Interviewer: How does a binder grip a mostly helical surface where greasy and aromatic side chains lie among charged ones? That is the problem at this site on a globin domain-containing protein from Pseudomonadales.

The target sequence is: MNHSELINLSLEQAVAALGDPTDPVFELMYTRHPELKEFLREDNSWQNYMIQEILQNLMAMSEDPSVALAIIRDMTQHHQMIGITAETFKGLYQALLDTIVPVLSGPLRDEMVTLWQDTINRINHSVDSAF

The starting minibinder, 79 residues long, is: MLTKEELKEMFAQFLEKSDKVIEAALPVKDDDDLSKKDKRERIIDLFEDGFPYRVEFLKIFRRYSRDRSDERRRRRRRR

Predicted complex (target, then binder):
Amino acid sequence: MNHSELINLSLEQAVAALGDPTDPVFELMYTRHPELKEFLREDNSWQNYMIQEILQNLMAMSEDPSVALAIIRDMTQHHQMIGITAETFKGLYQALLDTIVPVLSGPLRDEMVTLWQDTINRINHSVDSAF
Amino acid sequence: MLTKEELKEMFAQFLEKSDKVIEAALPVKDDDDLSKKDKRERIIDLFEDGFPYRVEFLKIFRRYSRDRSDERRRRRRRR
């Protein structure tokens, strides 16, 4: 099974177990980075847009990393302008991983987990050079 | 459906829109009359106006890549 198919399988399992992961991911983020609560608004739909964007980027990394990484570098510029540190930015990918990995199962589980970790490591290296 | 050149043009437009959002944010960032909280809120508002276009571009890019993969598999099944 190629990387794109592994990511898709992992997302199918995550949706089946969790539905929309936005709330559990941001609950972890606020626990680990309580200063982020200053970004809360009356309408927090931006949280779902951020989750959609990072999920699409993770899937795009399996298809063409150069386009995905260019969009990630654009995201880092925007976050840097509002005072988000590189460590906090990377923390969102870690919180997503920590939310999804526990619900993965089956004979391909270790391959899916390894692919998620490798993909996030590649993203984190690009983030570190953009900040 | 999309050609490589059409996708390349869409990506250039994506980068141009991102540059314009940053350009709009710089005067807010540099405004000494605004509090730190006010700067952040205005800059976030500018970014939220542009946020959906990044998601939509990524969806289009992924569809383009999937269609190329499916076409290659169909060609390998023929001769």
């Amino acid at each position: 099974m190629n990387h794109s198919e592994l990511i898709n399988l992992s997302l199918e399992q995550a949706v089946a177990a969790l539905g929309d992961p936005t709330d559990p991911v941001f609950e972890l983020m606020y626990t680990r980075h309580p200063e982020l609560k200053e970004f809360l608004r009356e309408d927090n739909s931006w949280q779902n847009y951020m989750i959609q964007e990072i999920l699409q980027n993770l899937m795009a990394m399996s298809e063409d990393p150069s386009v995905a990484l260019a969009i990630i570098r654009d995201m880092t510029q925007h976050h840097q302008m509002i005072g988000i540190t590189a460590e906090t930015f990377k923390g969102l990918y870690q919180a997503l991983l920590d939310t999804i990995v526990p619900v993965l199962s089956g004979p391909l589980r270790d391959e899916m987990v390894t692919l998620w970790q490798d993909t996030i490591n590649r993203i984190n290296h690009s983030v570190d050079s953009a900040f | 459906m999309l050609t490589k050149e059409e996708l390349k043009e869409m990506f250039a437009q994506f980068l141009e829109k991102s540059d314009k959002v940053i350009e709009a944010a710089l005067p807010v960032k540099d405004d000494d009359d605004l509090s730190k909280k006010d700067k952040r809120e205005r800059i976030i508002d500018l970014f939220e106006d542009g946020f959906p276009y990044r998601v939509e571009f990524l969806k289009i890019f992924r569809r383009y890549s999937r269609d190329r993969s499916d076409e290659r598999r169909r060609r390998r099944r023929r001769r």

Designer: It has to cover nonpolar surface while leaving polar groups with a partner or access to water. The starting design has no reliably placed complex. All structures and outcomes here are computed predictions, untested by experiment.

Interviewer: Each step edits the parent sequence, meaning the best binder so far. What happens with R40H/V55K/L58Q/F61Y, all in helix 2?

Designer: The set is predicted to impair binding. Three hydrophobic side chains become more polar, which may remove useful packing surface, but neither version docks convincingly enough to tell. The starting design stays.

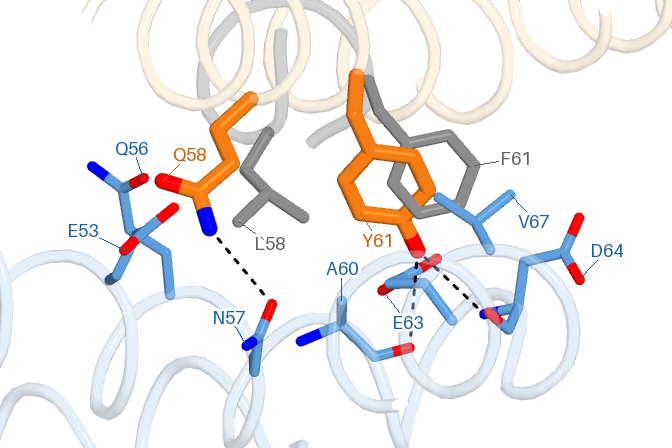
Binder edits F61Y and L58Q, old side chains gray and new ones orange, with target residues including Q56, A60 and V67 in blue. Here and below, any dashes link polar atoms that lie close in one sampled model; the text follows the consensus of the predictions, so the two can differ.

Interviewer: And I22G/R54E, one edit in each helix?

Designer: Predicted affinity falls, so neither is kept. Glycine can weaken helix 1, and glutamate reverses a charge on helix 2, but there are no trustworthy contacts to support either explanation.

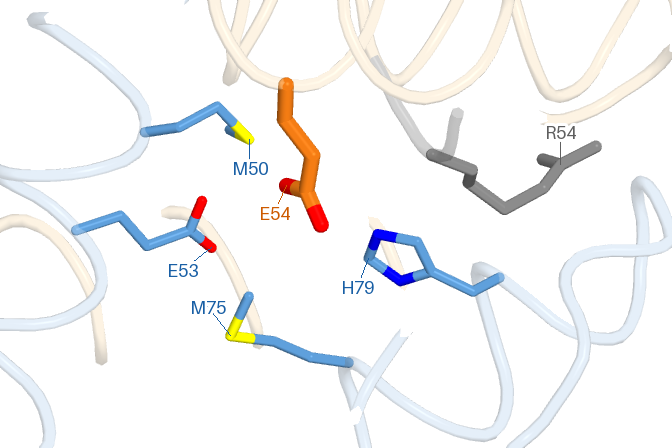
R54E near target M50, E53, M75 and H79, with the old binder laid onto the new pose.

Interviewer: What about V55I/F61L in helix 2?

Designer: It comes out about level in the prediction. A definite pose does appear, with I55 against target Y49 and L61 against target A60, but it brings no clear advantage, and the parent sequence is unchanged.

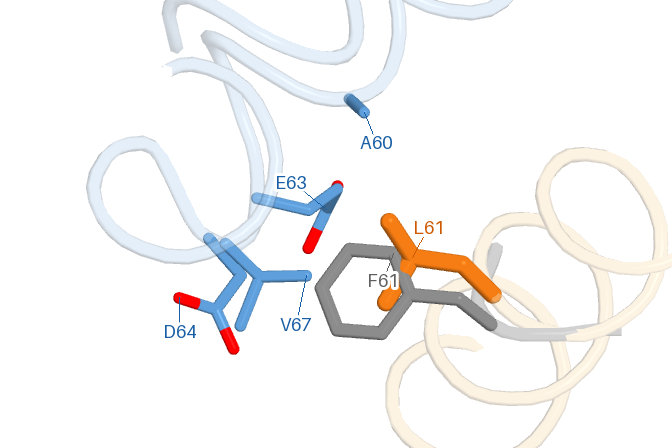
F61L with target A60, E63, D64 and V67.

Interviewer: How does I22L/R54H/V55I/S65M fare?

Designer: It is predicted to improve binding and becomes the parent sequence. On helix 1, L22 rests against target Q77 and H78. On helix 2, H54 hydrogen bonds to target E53, I55 meets target Y49, Q52 and E53, and M65 lies against target E63. Both helices are engaged, though the four edits share the credit.

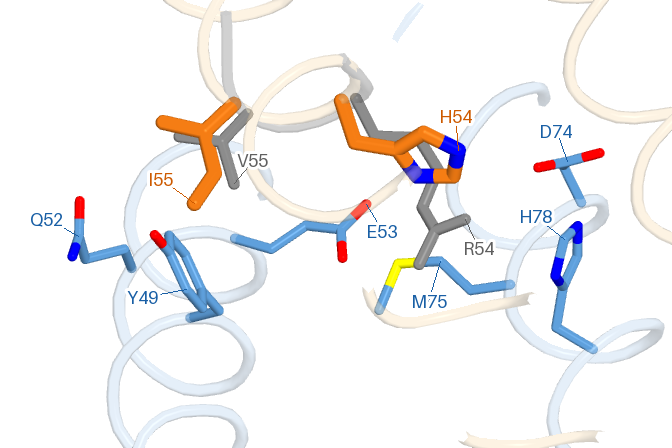
R54H and V55I with target Y49, Q52, E53 and D74.

Interviewer: What does E48I/G50A do in helix 2?

Designer: That pair comes out behind in the prediction and is dropped. E48 forms a salt bridge with target R41, which isoleucine trades for contact with target W46. Binder position 50 has no consistent partner either way. Losing the charge pair may be the cost, though binder R40 also loses its hydrogen bond to the target's E38 backbone.

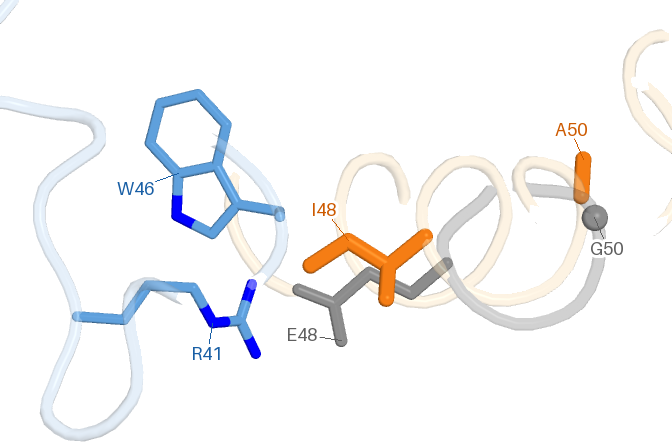
E48I and G50A with target R41 and W46.

Interviewer: And S18Y/F61I?

Designer: Predicted affinity falls sharply, so the parent sequence stands. S18 on helix 1 hydrogen bonds to target D74 and H78, while F61 on helix 2 covers target A60, D64 and V67. The edited binder has no dependable placement. Tyrosine may be too large for the serine's polar niche, and isoleucine lacks the broad ring, but the two effects cannot be separated.

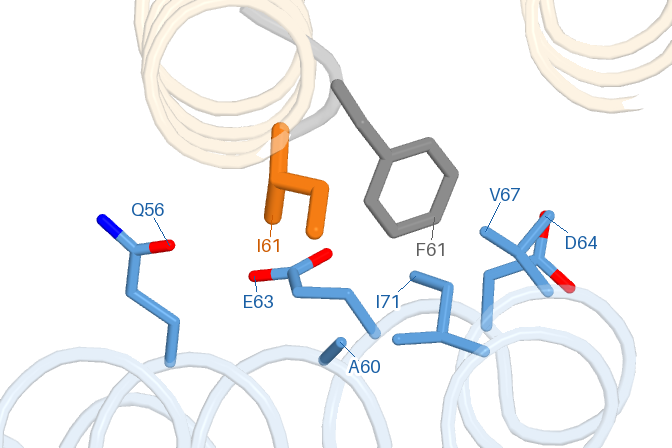
F61I with target A60, E63, D64 and V67.

Interviewer: What comes of F14M/I44F/F51T/P52L?

Designer: Predicted affinity rises, and all four carry forward. M14 on helix 1 keeps the contact with target I71. On helix 2, F44 retains target F39 and R41 and exchanges I82 for W46, joining an aromatic cluster. T51 gives up target W46 and M50, keeps Y49 and adds E53. L52 touches target Y49 as proline does, but should suit a helix better. Together they apparently outweigh the loss of binder E48's salt bridge, so that bridge is not indispensable.

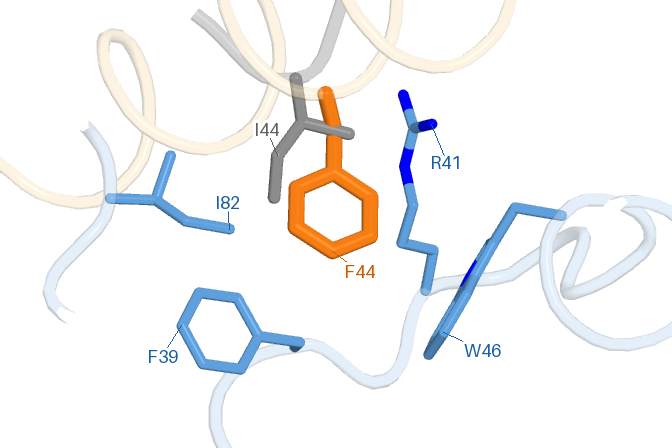
I44F with target F39, R41, W46 and I82.

Interviewer: How about F11H/R40H/I43S/I55K?

Designer: This step is predicted to impair binding severely and is discarded. In the parent sequence, F11 on helix 1 covers target V67 and I71. On helix 2, R40 bonds to the target's E38 backbone, I43 touches target I82, and I55 sits against target Y49. Afterward the pose is uncertain, plausibly because three nonpolar contact residues turn polar at once.

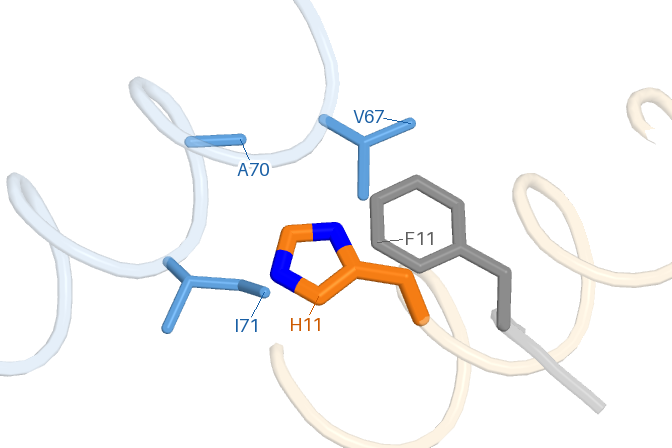
F11H with target V67, A70 and I71.

Interviewer: What is the result of M14F/L26V/K29F/L52G?

Designer: It comes out behind in the prediction and is not kept. On helix 1, position 14 still meets target I71, and F29 gains a hold on target M81 while the shorter V26 loses one. On helix 2, G52 only grazes target Y49. Glycine's lost packing and extra flexibility are reasonable suspects, but it is not tested alone.

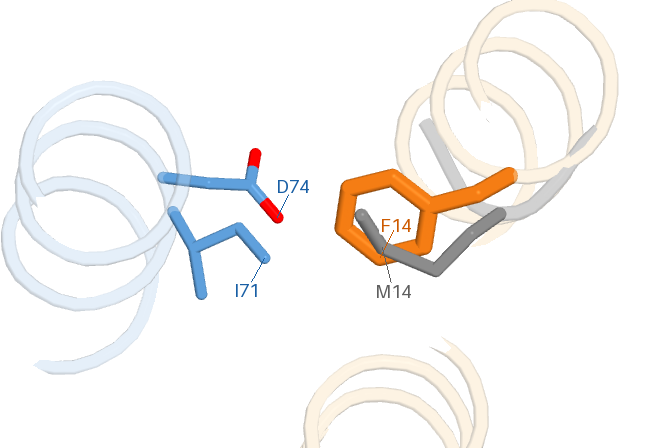
M14F with target I71 and D74.

Interviewer: And H54Q/M65A, in helix 2?

Designer: There is a large fall in predicted affinity, so both are rejected. H54 hydrogen bonds to two target carboxylates, E53 and D74. Glutamine keeps the contact with target I71 but makes neither bond. Since A65 still touches target E63, the missing bonds look like the likelier cause, although the smaller alanine may contribute.

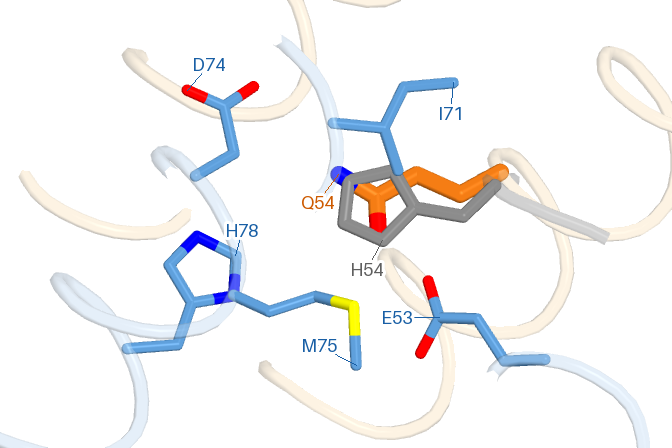
H54Q with target E53, I71, D74 and M75.

Interviewer: What does A25T do by itself?

Designer: It is predicted to improve binding and joins the parent sequence. Alanine on helix 1 scarcely reaches target M81, whereas the larger threonine settles against it. Some contacts elsewhere fade, but binder V21 also gains M81, and binder F47 gains target M50 and H79. The gain belongs to this edit, perhaps through a closer local fit.

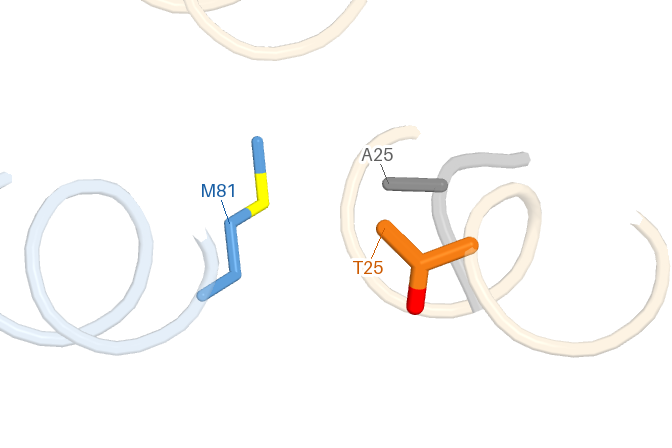
A25T with target M81.

Interviewer: What about R40K/E41S in helix 2?

Designer: The pair comes out ahead in the prediction and is kept. Binder R40 by now only brushes target E38, and K40 has no lasting partner. Binder E41 hardly meets the target's R41, while serine hydrogen bonds to it. A short, well-placed polar group may serve better than a loosely placed opposite charge. Farther along, binder R62 gains a salt bridge to target E63.

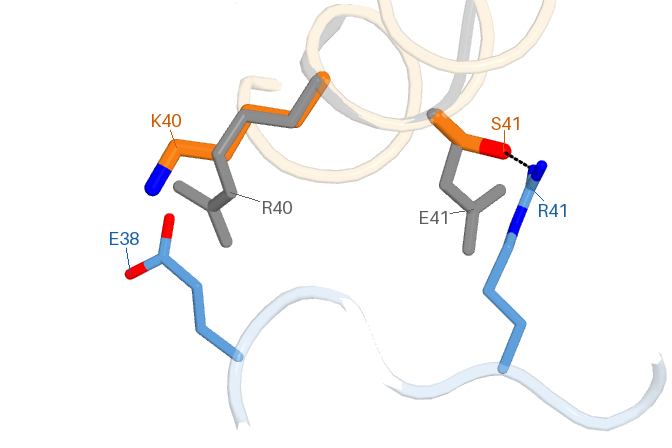
Binder edits E41S and R40K with target E38 and R41.

Interviewer: How does D45L/L58V turn out, on the same helix?

Designer: It comes out far behind in the prediction, leaving the parent sequence as it is. D45 makes a salt bridge to target R41, and L58 nestles among target Q56, N57 and I71. With the charge removed and position 58 shortened, no reliable complex emerges. Either loss could be responsible.

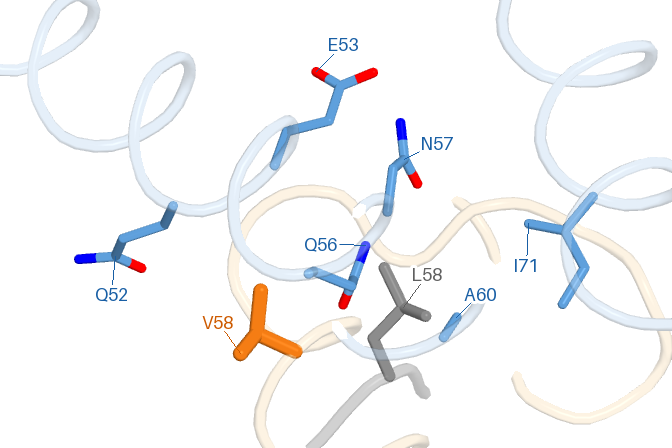
L58V with target Q56, N57 and I71.

Interviewer: And H54K/F61W?

Designer: Predicted affinity falls steeply, and neither edit survives. The binder's placement becomes unclear, so only the old contacts guide us. H54 bonds to target E53 and D74 while fitting against I71 and M75. Lysine complements the acids in charge but may not reproduce the ring's geometry. Tryptophan may also crowd F61's place at target A60, D64 and V67.

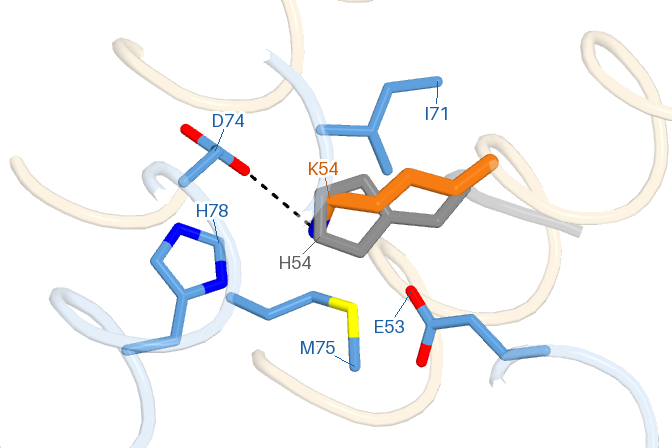
H54K with target E53, I71, D74 and M75.

Interviewer: What happens with A24K/F47L/R62L/M65V?

Designer: Predicted binding is essentially unchanged, and the edits are not adopted. Position 24 on helix 1 has no regular target partner. On helix 2, L47 keeps target H78 and I82 but loses M50 and H79, L62 gives up arginine's polar bonds, and V65 still meets target E63. Gains elsewhere, including a salt bridge from binder K40 to target E38, may offset the losses.

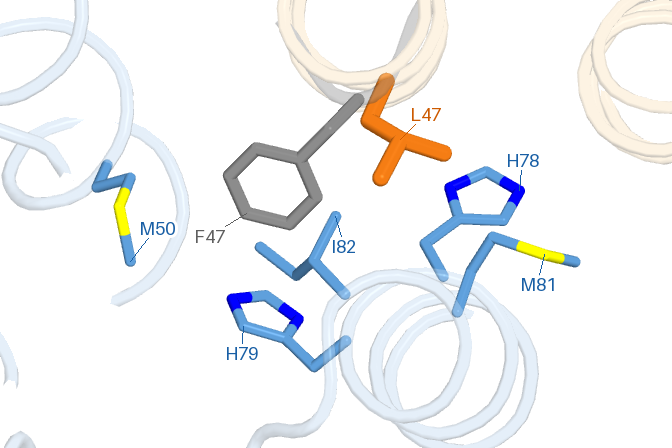
F47L with target M50, H78, H79 and I82.

Interviewer: And L15F/R62L?

Designer: This pair is predicted to improve binding, and both edits are kept. On helix 1, L15 only skims target D74, while phenylalanine lies against both A70 and D74. On helix 2, position 62 loses its hydrogen bond to target Q56 and its salt bridge to target E63, but leucine keeps contact with Q56 and M59 and adds A60. Broader nonpolar coverage probably compensates, though neither edit is isolated.

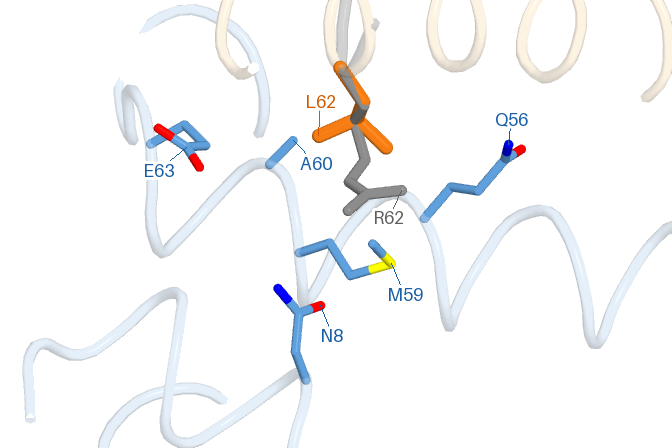
R62L with target Q56, M59, A60 and E63.

Interviewer: Which design is best overall?

Designer: That one, which comes out far ahead of the start in the prediction and has a confidently modelled interface. It carries F14M/L15F/I22L/A25T/R40K/E41S/I44F/F51T/P52L/R54H/V55I/R62L/S65M.

Its sequence is: MLTKEELKEMFAQMFEKSDKVLEATLPVKDDDDLSKKDKKSRIFDLFEDGTLYHIEFLKIFLRYMRDRSDERRRRRRRR

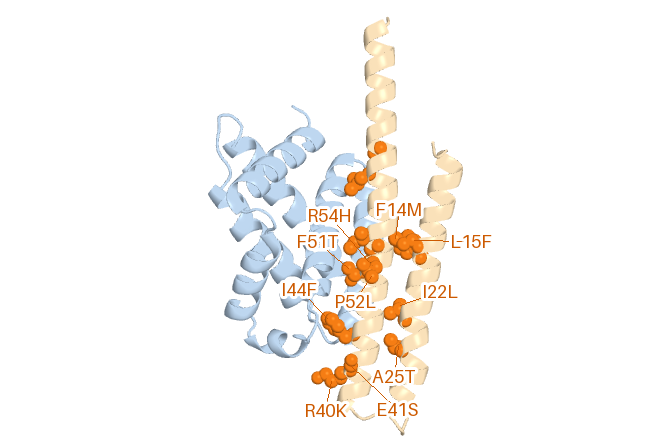
The whole final complex, with the target pale blue, the binder pale orange and side chains that differ from the start as orange spheres.

Interviewer: So what does this target want from a binder?

Designer: The predictions favor two helices with a compact polar center. Binder H54 links target E53 and D74, and the small S18 bonds to target D74 and H78. At one edge, binder S41 and D45 offer a hydroxyl and a negative charge to target R41.

Around these, they favor nonpolar coverage. On helix 1, F11, M14 and F15 cover the target's V67, A70 and I71 patch, while V21, L22 and T25 meet its Q77, H78 and M81 region. On helix 2, aromatic rings at 44, 47 and 61 sit by target W46, H79 and V67 respectively. Aliphatic L52 and I55 meet target Y49, and L58 and L62 meet target Q56.

They disfavor designs that replace H54, put bulk at 18, strip the charge from 45, shorten 58, introduce glycine into the helices or turn several hydrophobic contacts polar. Those warnings all come from combined edits, so they are firmer as a pattern than for any single position.